# Reading a nanobody interface, replacement by replacement

The target is a bacterial DUF2442 domain-containing protein.

Target sequence: MLSINSAKYADKYNLQLTFNNGREGMVNLEDIVLKDKRKIFLKLKDISNFKNFKVDHSTVVWFNELDLAPEYLFYLAFKEDKNLQGQFKKWGYIA

Starting nanobody, numbered sequentially along the chain: QVQLQESGGGLVQAGGSLRLSCAASGRTFGIHAIGWFRQAPGKEREFVTAISRSGRRENYADSVKGRFTISRDNAKNTAYLQMNSLKPEDTAVYYCAGSKIGVYLEPEDYDYWGQGTQVTVSS

A model of the two together, with the target as the first chain:
């Protein structure tokens, strides 16, 4: 099962993540923070709130109530990787 | 093309127990979180509990904490809600919901919904 080993704030709405499969990647969360209409993401527009995350139960968590799927974070980190498009289709993140 | 189907509802006396099931079909690997919500007549749909895919993140509404337990079996694509020490106030239609991205406490944040199952607790 895919999981997050570590997370580090980079800049803006970017996190540097290490996954349990040995991959590392930069995840840009700008679109979900700025464009998604879910109320919990509105709090993350404030950069001090965005920086206040932790790795808990093998994923990235904010406010002890918002956690993001490791598969979604992996998709965001590697969505342009030509060799992973079949995996992302299987996960339902692309058509 | 994810479908959710609840089962296990019914009539039970106060103090009794029920176990609800939420079976997922279709492209189920994309379901990260499963939540349970309930709606009593004349009231808004309210959060009951949610569980992540790993089963390590569990959230409970204060009104059910200690009485209800959520679990999931990923091999069967099914989540369960064990309801113990039931009260008349637990009477509602119970809905399961699924999310592709994260765990949420608000019903409008979930991507998929079942049709609901009635739970009636008599005094």
């Amino acid at each position: 099962m895919l999981s997050i080993n570590s997370a580090k704030y980079a800049d803006k709405y970017n996190l540097q993540l290490t996954f349990n499969n040995g991959r590392e990647g930069m995840v840009n969360l700008e679109d979900i923070v700025l464009k998604d209409k879910r109320k919990i993401f509105l709090k993350l527009k404030d950069i001090s709130n965005f920086k206040n995350f932790k790795v808990d139960h093998s994923t990235v968590v904010w406010f002890n109530e918002l956690d993001l799927a490791p598969e979604y974070l992996f998709y965001l980190a590697f969505k342009e990787d030509k060799n992973l498009q079949g995996q992302f289709k299987k996960w339902g993140y692309i058509a | 093309q994810v479908q959710l189907q609840e089962s296990g509802g019914g009539l039970v006396q106060a103090g009794g127990s029920l176990r609800l099931s939420c079976a997922a079909s279709g492209r189920t690997f994309g379901i990260h979180a499963i939540g349970w919500f309930r709606q009593a007549p004349g009231k808004e749909r309210e959060f009951v509990t949610a569980i992540s895919r790993s089963g390590r993140r569990e959230n409970y509404a204060d009104s059910v904490k200690g009485r209800f337990t959520i679990s999931r079996d990923n091999a069967k694509n099914t989540a369960y809600l064990q309801m113990n020490s039931l009260k008349p106030e637990d009477t509602a239609v119970y809905y399961c919901a699924g999310s592709k991205i994260g765990v949420y406490l608000e019903p409008e944040d979930y991507d998929y919904w079942g049709q609901g199952t009635q739970v009636t607790v008599s005094s």

All structures and binding changes here are computed, not measured, and reflect how a structure prediction model judges each variant's interface.

## 1. What follows from H32V, S54V, K100L and D111W together?

In the binder, H32 (CDR1) rests against target A69, and S54 (CDR2) grazes M1. In CDR3, K100 hydrogen-bonds with target G92 and Y93, while D111 forms a salt bridge with R38.

The combination is predicted to weaken binding, so the starting sequence remains the working design. The complex cannot be placed reliably. Losing polar partners may matter, but no single replacement can be blamed.

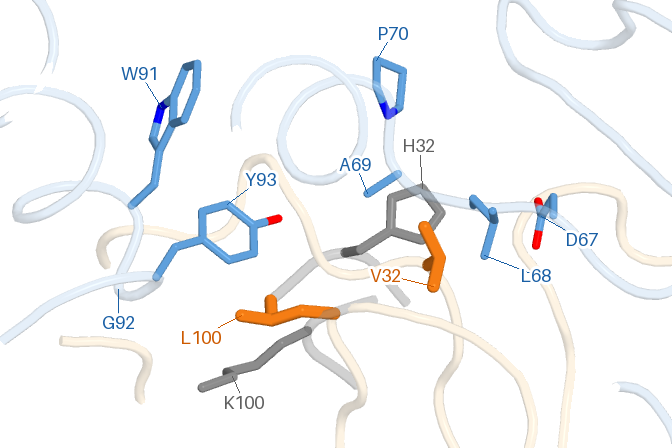
K100L and H32V near target D67 to P70 and W91 to Y93, with old side chains gray, new ones orange and target residues blue. These views use one predicted model apiece and draw its polar contacts as dashes; some don't hold up in repeat predictions, and the text doesn't count them.

## 2. What does S52T do?

Binder S52, in CDR2, only brushes target D67.

Predicted binding is improved, and S52T enters the working design. Threonine sits against D67, binder H32 gains a hydrogen bond to D67's backbone and contact with L68, and binder E58 reaches target E65. The added methyl group probably tightens the fit along this strand.

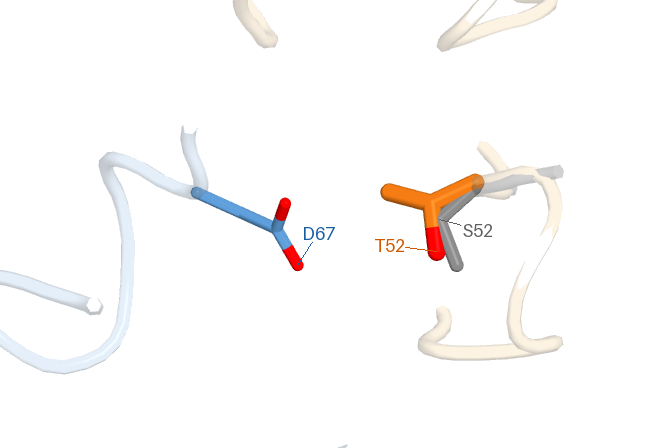
S52T beside target D67.

## 3. How does I101V fare?

Binder I101, in CDR3, lies against target I32 and Y72 and shares a backbone hydrogen bond with A69.

The calculation disfavors the replacement, and isoleucine stays. Valine keeps A69 and Y72 but no longer reaches target I32. Being a carbon shorter, it probably fills this hydrophobic site less well.

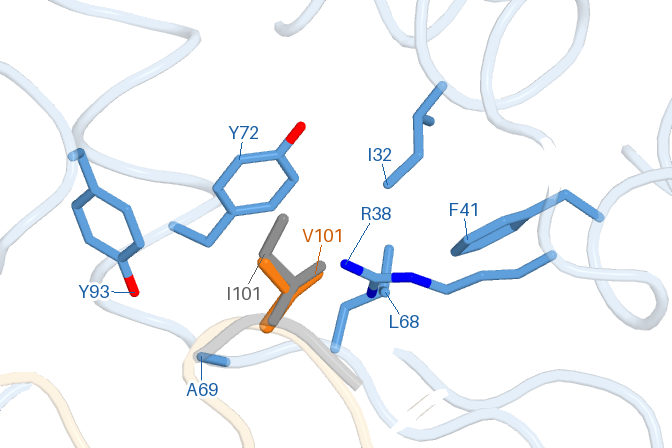
I101V among target I32, F41, A69 and Y72.

## 4. What is the effect of Y104I?

Binder Y104, in CDR3, covers target R38, I40 and F41.

Y104I is predicted to be deleterious and is dropped. Isoleucine leaves that patch and merely skims target E65. A broad aromatic ring can lie against both hydrophobic groups and an arginine, which a compact branched chain seems unable to match.

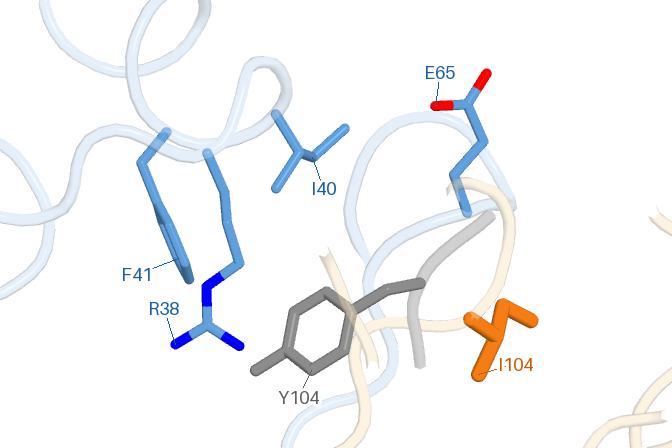
Y104I with target R38, I40, F41 and E65.

## 5. What happens with E58K?

Binder E58, in CDR2, leans on target E65.

This charge reversal is predicted to weaken binding and is not kept. Lysine might seem suited to an acidic neighbor, but it finds no lasting partner, and binder H32 loses its contacts with target L68 and the D67 backbone. Opposite charges apparently need suitable geometry too.

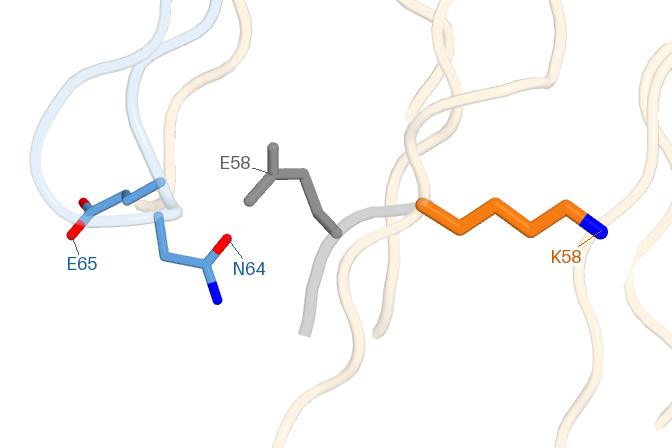
E58K near target N64 and E65.

## 6. How do R56G, V103L, Y104L and L105G act together?

Binder R56, in CDR2, contacts target H57 and D67 and hydrogen-bonds to N64's backbone. In CDR3, V103 meets target D67, Y104 covers R38, I40 and F41, and L105 touches E65.

Predicted binding is reduced, and the set is discarded. The glycines contribute almost no contact, L104 retains only target I40, and L103 makes a backbone hydrogen bond with D67. Lost side-chain coverage is a plausible shared cause.

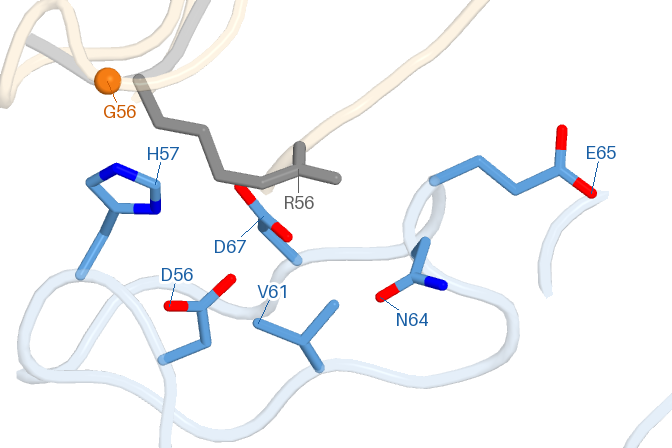
R56G near target D56, H57, N64 and D67.

## 7. What comes of D109N?

Binder D109, in CDR3, lies against target R38 and bonds to it through its own backbone.

The replacement is predicted to weaken binding sharply, so aspartate stays. Asparagine preserves both contacts, but binder D111 loses its salt bridge with R38. Since the shape hardly changes, the negative charge near this arginine is probably what matters.

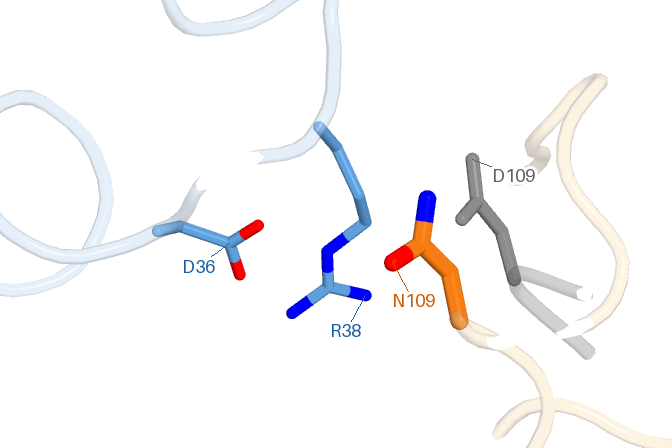
D109N beside target D36 and R38.

## 8. How does the combination G30I, R53S, Y104Q and D111L fare?

Binder G30 (CDR1) grazes target W91, while R53 (CDR2) touches M1 and pairs with E71. Binder Y104 covers target R38, I40 and F41, and D111 pairs with R38.

The set is disfavored by the calculation and left behind. Binder I30 gains contact with target E71 and W91, but both salt bridges vanish and Q104 holds only I40. Those losses may outweigh the gain.

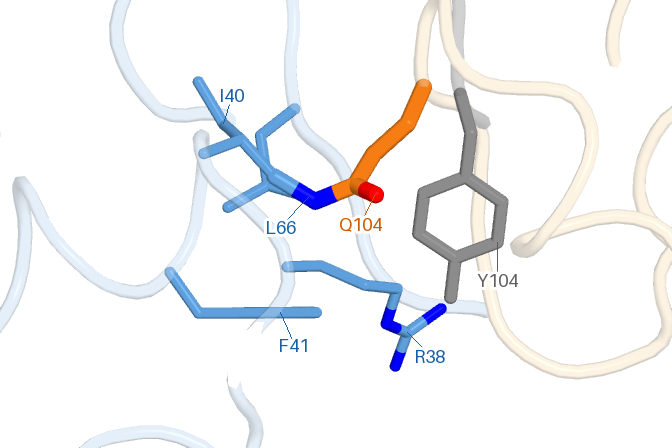
Y104Q with target R38, I40, F41 and L66.

## 9. What does I101L do?

Binder I101 fits against target I32 and Y72, its backbone bonded to A69.

Leucine is predicted to be deleterious and is not adopted. Like valine, it keeps A69 and Y72 but misses target I32. Leucine and isoleucine are the same size, so the site appears to select for shape as well.

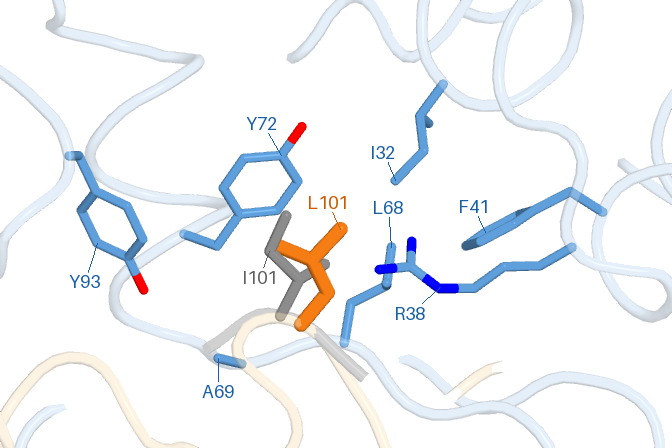
I101L among target I32, F41, A69 and Y72.

## 10. What is the effect of F29Y?

Binder F29, in CDR1, rests on target K90 in the working design.

Predicted binding is essentially unchanged, and phenylalanine stays. Tyrosine makes only glancing contact with target K90 and W91, so its hydroxyl seems to add nothing useful.

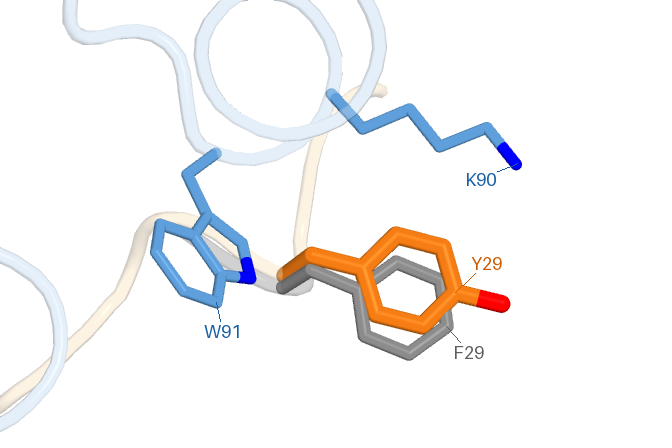
F29Y near target K90 and W91.

## 11. What happens with D109Q?

Binder D109 sits against target R38, with a hydrogen bond from its own backbone.

Predicted binding is reduced, and the replacement is rejected. Glutamine still touches R38, but the hydrogen bond goes, as do binder D111's salt bridge and Y104's contact with target I40. Both neutral amides lose ground here, supporting a role for the charge.

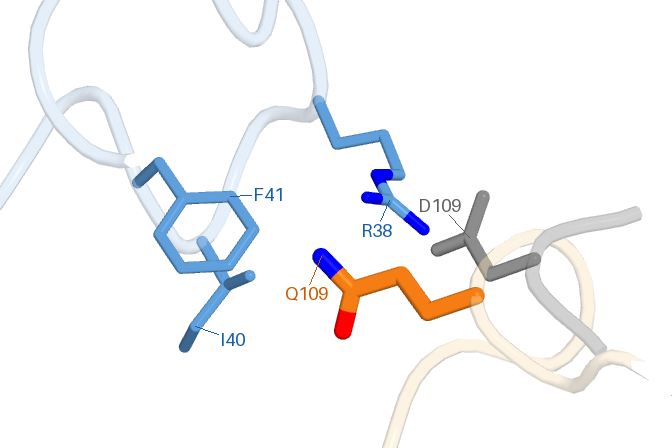
D109Q near target R38, I40 and F41.

## 12. What follows from R53H, R56H, I101Y and D109Q together?

Binder R53 contacts target M1 and E71, and binder R56 contacts H57, N64 and D67. Binder I101 meets target I32, A69 and Y72, while D109 meets R38.

The calculation strongly disfavors this set, which is dropped. No dependable arrangement of the complex emerges. D109Q is already unfavorable alone, and tyrosine may crowd the site around binder position 101, but their shares cannot be separated.

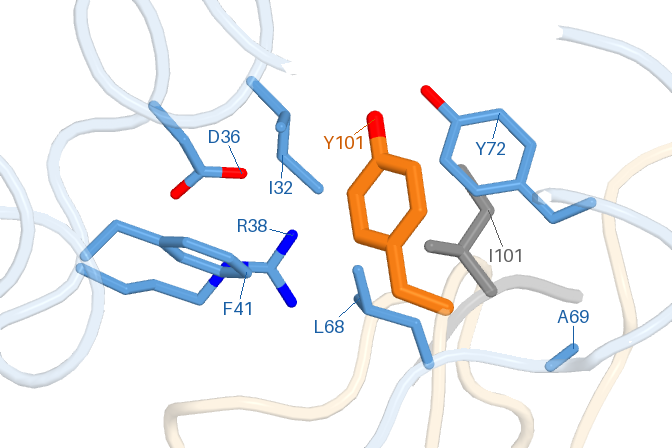
I101Y among target I32, R38, F41, A69 and Y72.

## 13. How does R27F fare?

Binder R27, in CDR1, hydrogen-bonds to the backbone of target K89.

R27F is predicted to weaken binding, so arginine remains. Phenylalanine cannot donate that bond and finds no stable contact. The binder shifts, with its I31 meeting target W91 and Y93 and its H32 releasing D67 and L68. Arginine may help set the orientation.

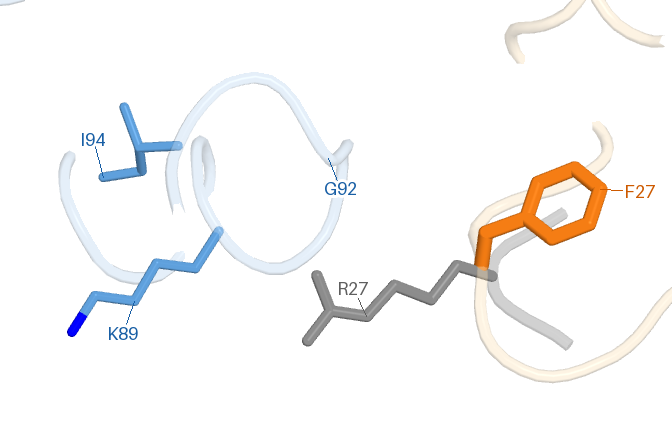
R27F near target K89, G92 and I94.

## 14. What comes of R56K?

Binder R56 lies along target H57 and D67 and bonds to N64's backbone.

The replacement is predicted to be neutral and is not carried forward. Lysine keeps target H57 and trades the N64 bond for salt bridges with target D56 and D67. Either long, positive side chain seems to suit this acidic surface.

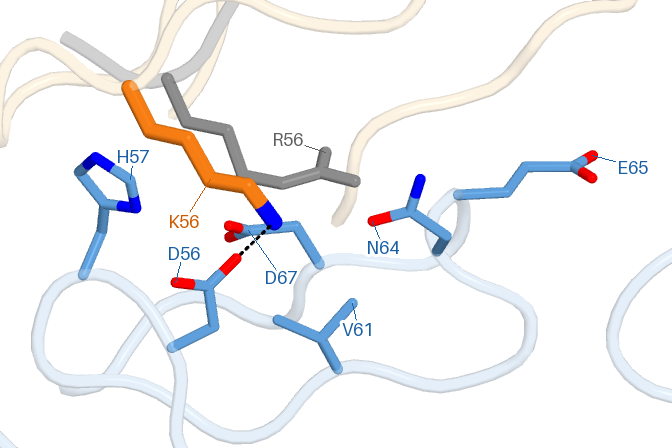
R56K with target D56, H57, N64 and D67.

## 15. What does P107V do?

Binder P107, in CDR3, has no persistent contact with the target.

P107V is predicted to strengthen binding and joins the working design. Valine also stays clear of the target. Elsewhere, binder S54 gains target H57 and K100 regains G92, while H32 loses some contacts and D111 its salt bridge. These exchanges do not clearly explain the gain; removing proline may let the loop settle differently.

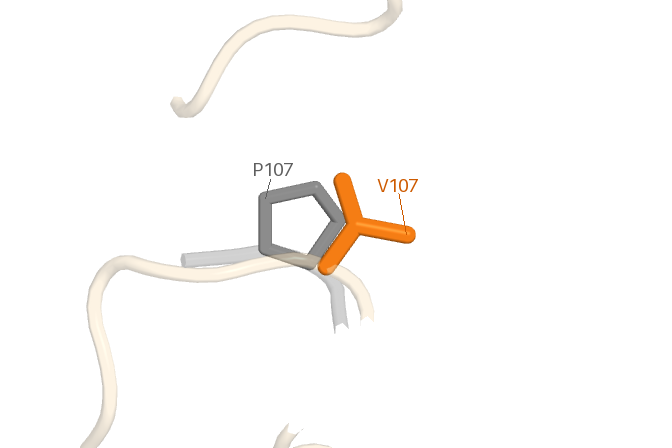
P107V, with no target residue near enough to be drawn.

## 16. How does I101V fare alongside V107?

Binder I101 now touches target Y72 and keeps its backbone bond with A69.

Predicted binding is greatly reduced, and isoleucine is retained. Valine makes the same contacts, so these do not explain the drop. Binder R56 and E58 lose contacts with target E65, and R56 with D67, suggesting that the effect spreads to CDR2.

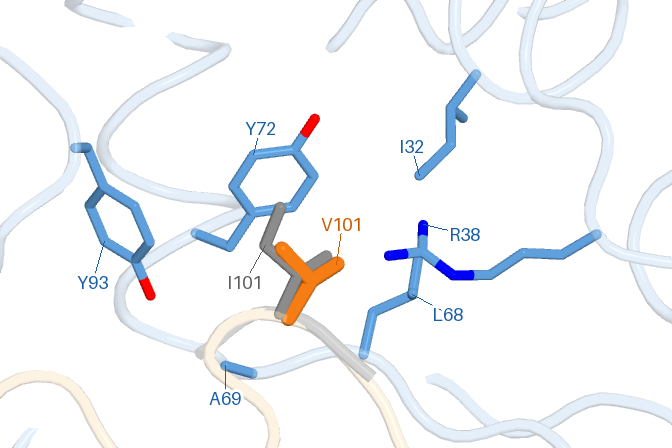
I101V among target I32, L68, A69 and Y72.

## 17. How do R53Y, E58D, Y104V and E106A act together?

Binder R53 touches target M1 and pairs with E71, E58 leans on E65, and Y104 covers R38, I40 and F41. Binder E106, in CDR3, has no regular partner.

The set is predicted to be strongly deleterious and is discarded. The E71 salt bridge disappears, binder D58 and A106 hold nothing, and V104 touches target L66 instead of the original patch. This fits the earlier preference for tyrosine at 104 without isolating it.

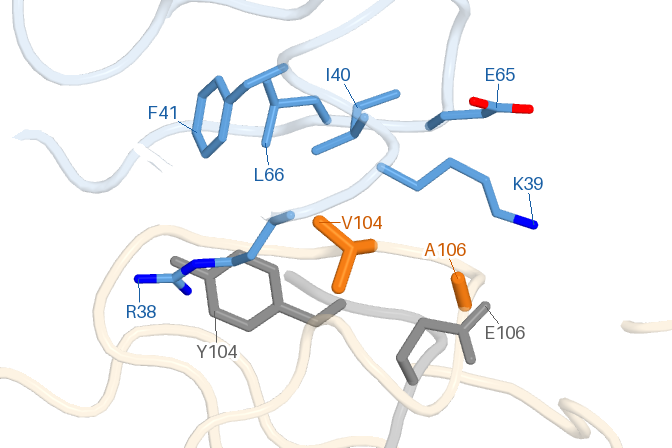
Y104V and E106A near target R38 to F41, E65 and L66.

## 18. What is the effect of V103R?

Binder V103 only skims target I40, E65 and D67.

The calculation disfavors V103R, and it is set aside. Arginine gains a salt bridge and a backbone hydrogen bond with target D67, but binder R56 loses contacts with E65 and D67, and binder E58 loses E65. The new arginine may disturb CDR2's fit on this strand.

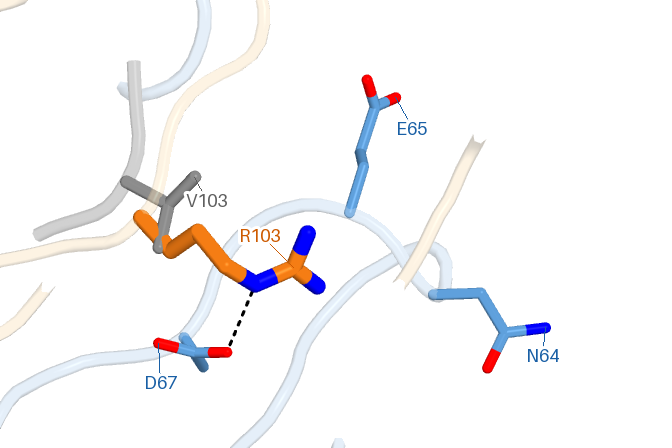
V103R beside target N64, E65 and D67.

## 19. What follows from G30Y, I31F, S99D and V103R together?

In CDR1, binder G30 brushes target W91 and I31 has no consistent contact. In CDR3, S99 likewise lacks a partner, and V103 skims target I40, E65 and D67.

Predicted binding is improved, and all four replacements enter the working design. Binder D99 forms a salt bridge with target R38, while R103 pairs with D67 and bonds to the backbones of E65 and D67. Binder Y30 and F31 make no lasting contact, though F29 gains target W91.

Because V103R alone is unfavorable, the gain depends on at least one companion. S99D is a plausible contributor, adding negative charge beside target R38, but it is never tested alone.

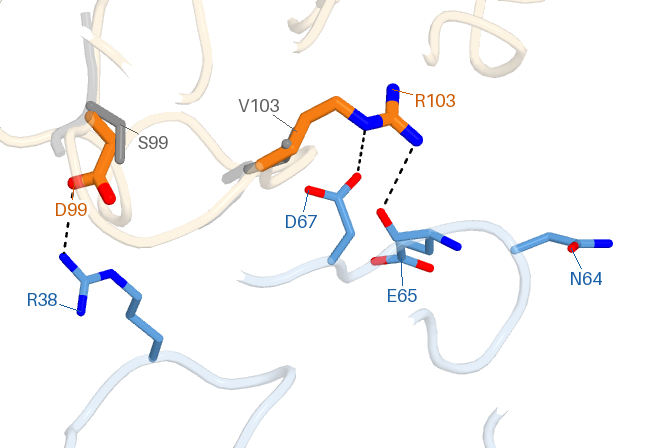
V103R and S99D with target R38, N64, E65 and D67.

## The resulting design and what the target wants

The best design overall carries G30Y, I31F, S52T, S99D, V103R and P107V. Its predicted binding is greatly improved over the start, and its interface is modelled with confidence.

Final sequence: QVQLQESGGGLVQAGGSLRLSCAASGRTFYFHAIGWFRQAPGKEREFVTAITRSGRRENYADSVKGRFTISRDNAKNTAYLQMNSLKPEDTAVYYCAGDKIGRYLEVEDYDYWGQGTQVTVSS

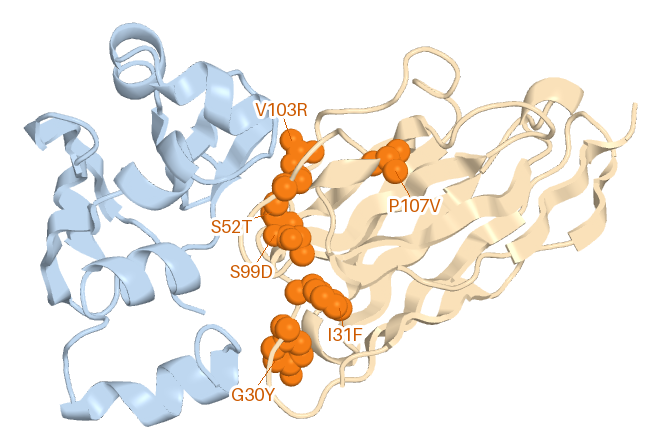
The whole final complex, with the target pale blue, the binder pale orange and side chains that differ from the start as orange spheres.

The predictions favor acidic side chains around target R38, supplied by binder D99, D109 and D111, with the clearest evidence for D109. They also favor two specific shapes in CDR3: isoleucine at 101, beside target A69 and Y72, and tyrosine at 104, across R38, I40, F41 and L66.

The acidic surface around target D56 and D67 suits arginine or lysine at binder position 56. It also accommodates binder R103, though that replacement is favored only in combination. Binder R53 pairs with target E71, and H32 holds D67 to A69. Threonine is preferred over serine at binder position 52, and valine over proline at 107, even without direct contact.

In the binder, the predictions argue against neutralizing D109, reshaping I101, replacing the Y104 ring with a smaller side chain, reversing the charge of E58 or exchanging R27 for phenylalanine. A new salt bridge appears worthwhile only when the surrounding interface can accommodate it.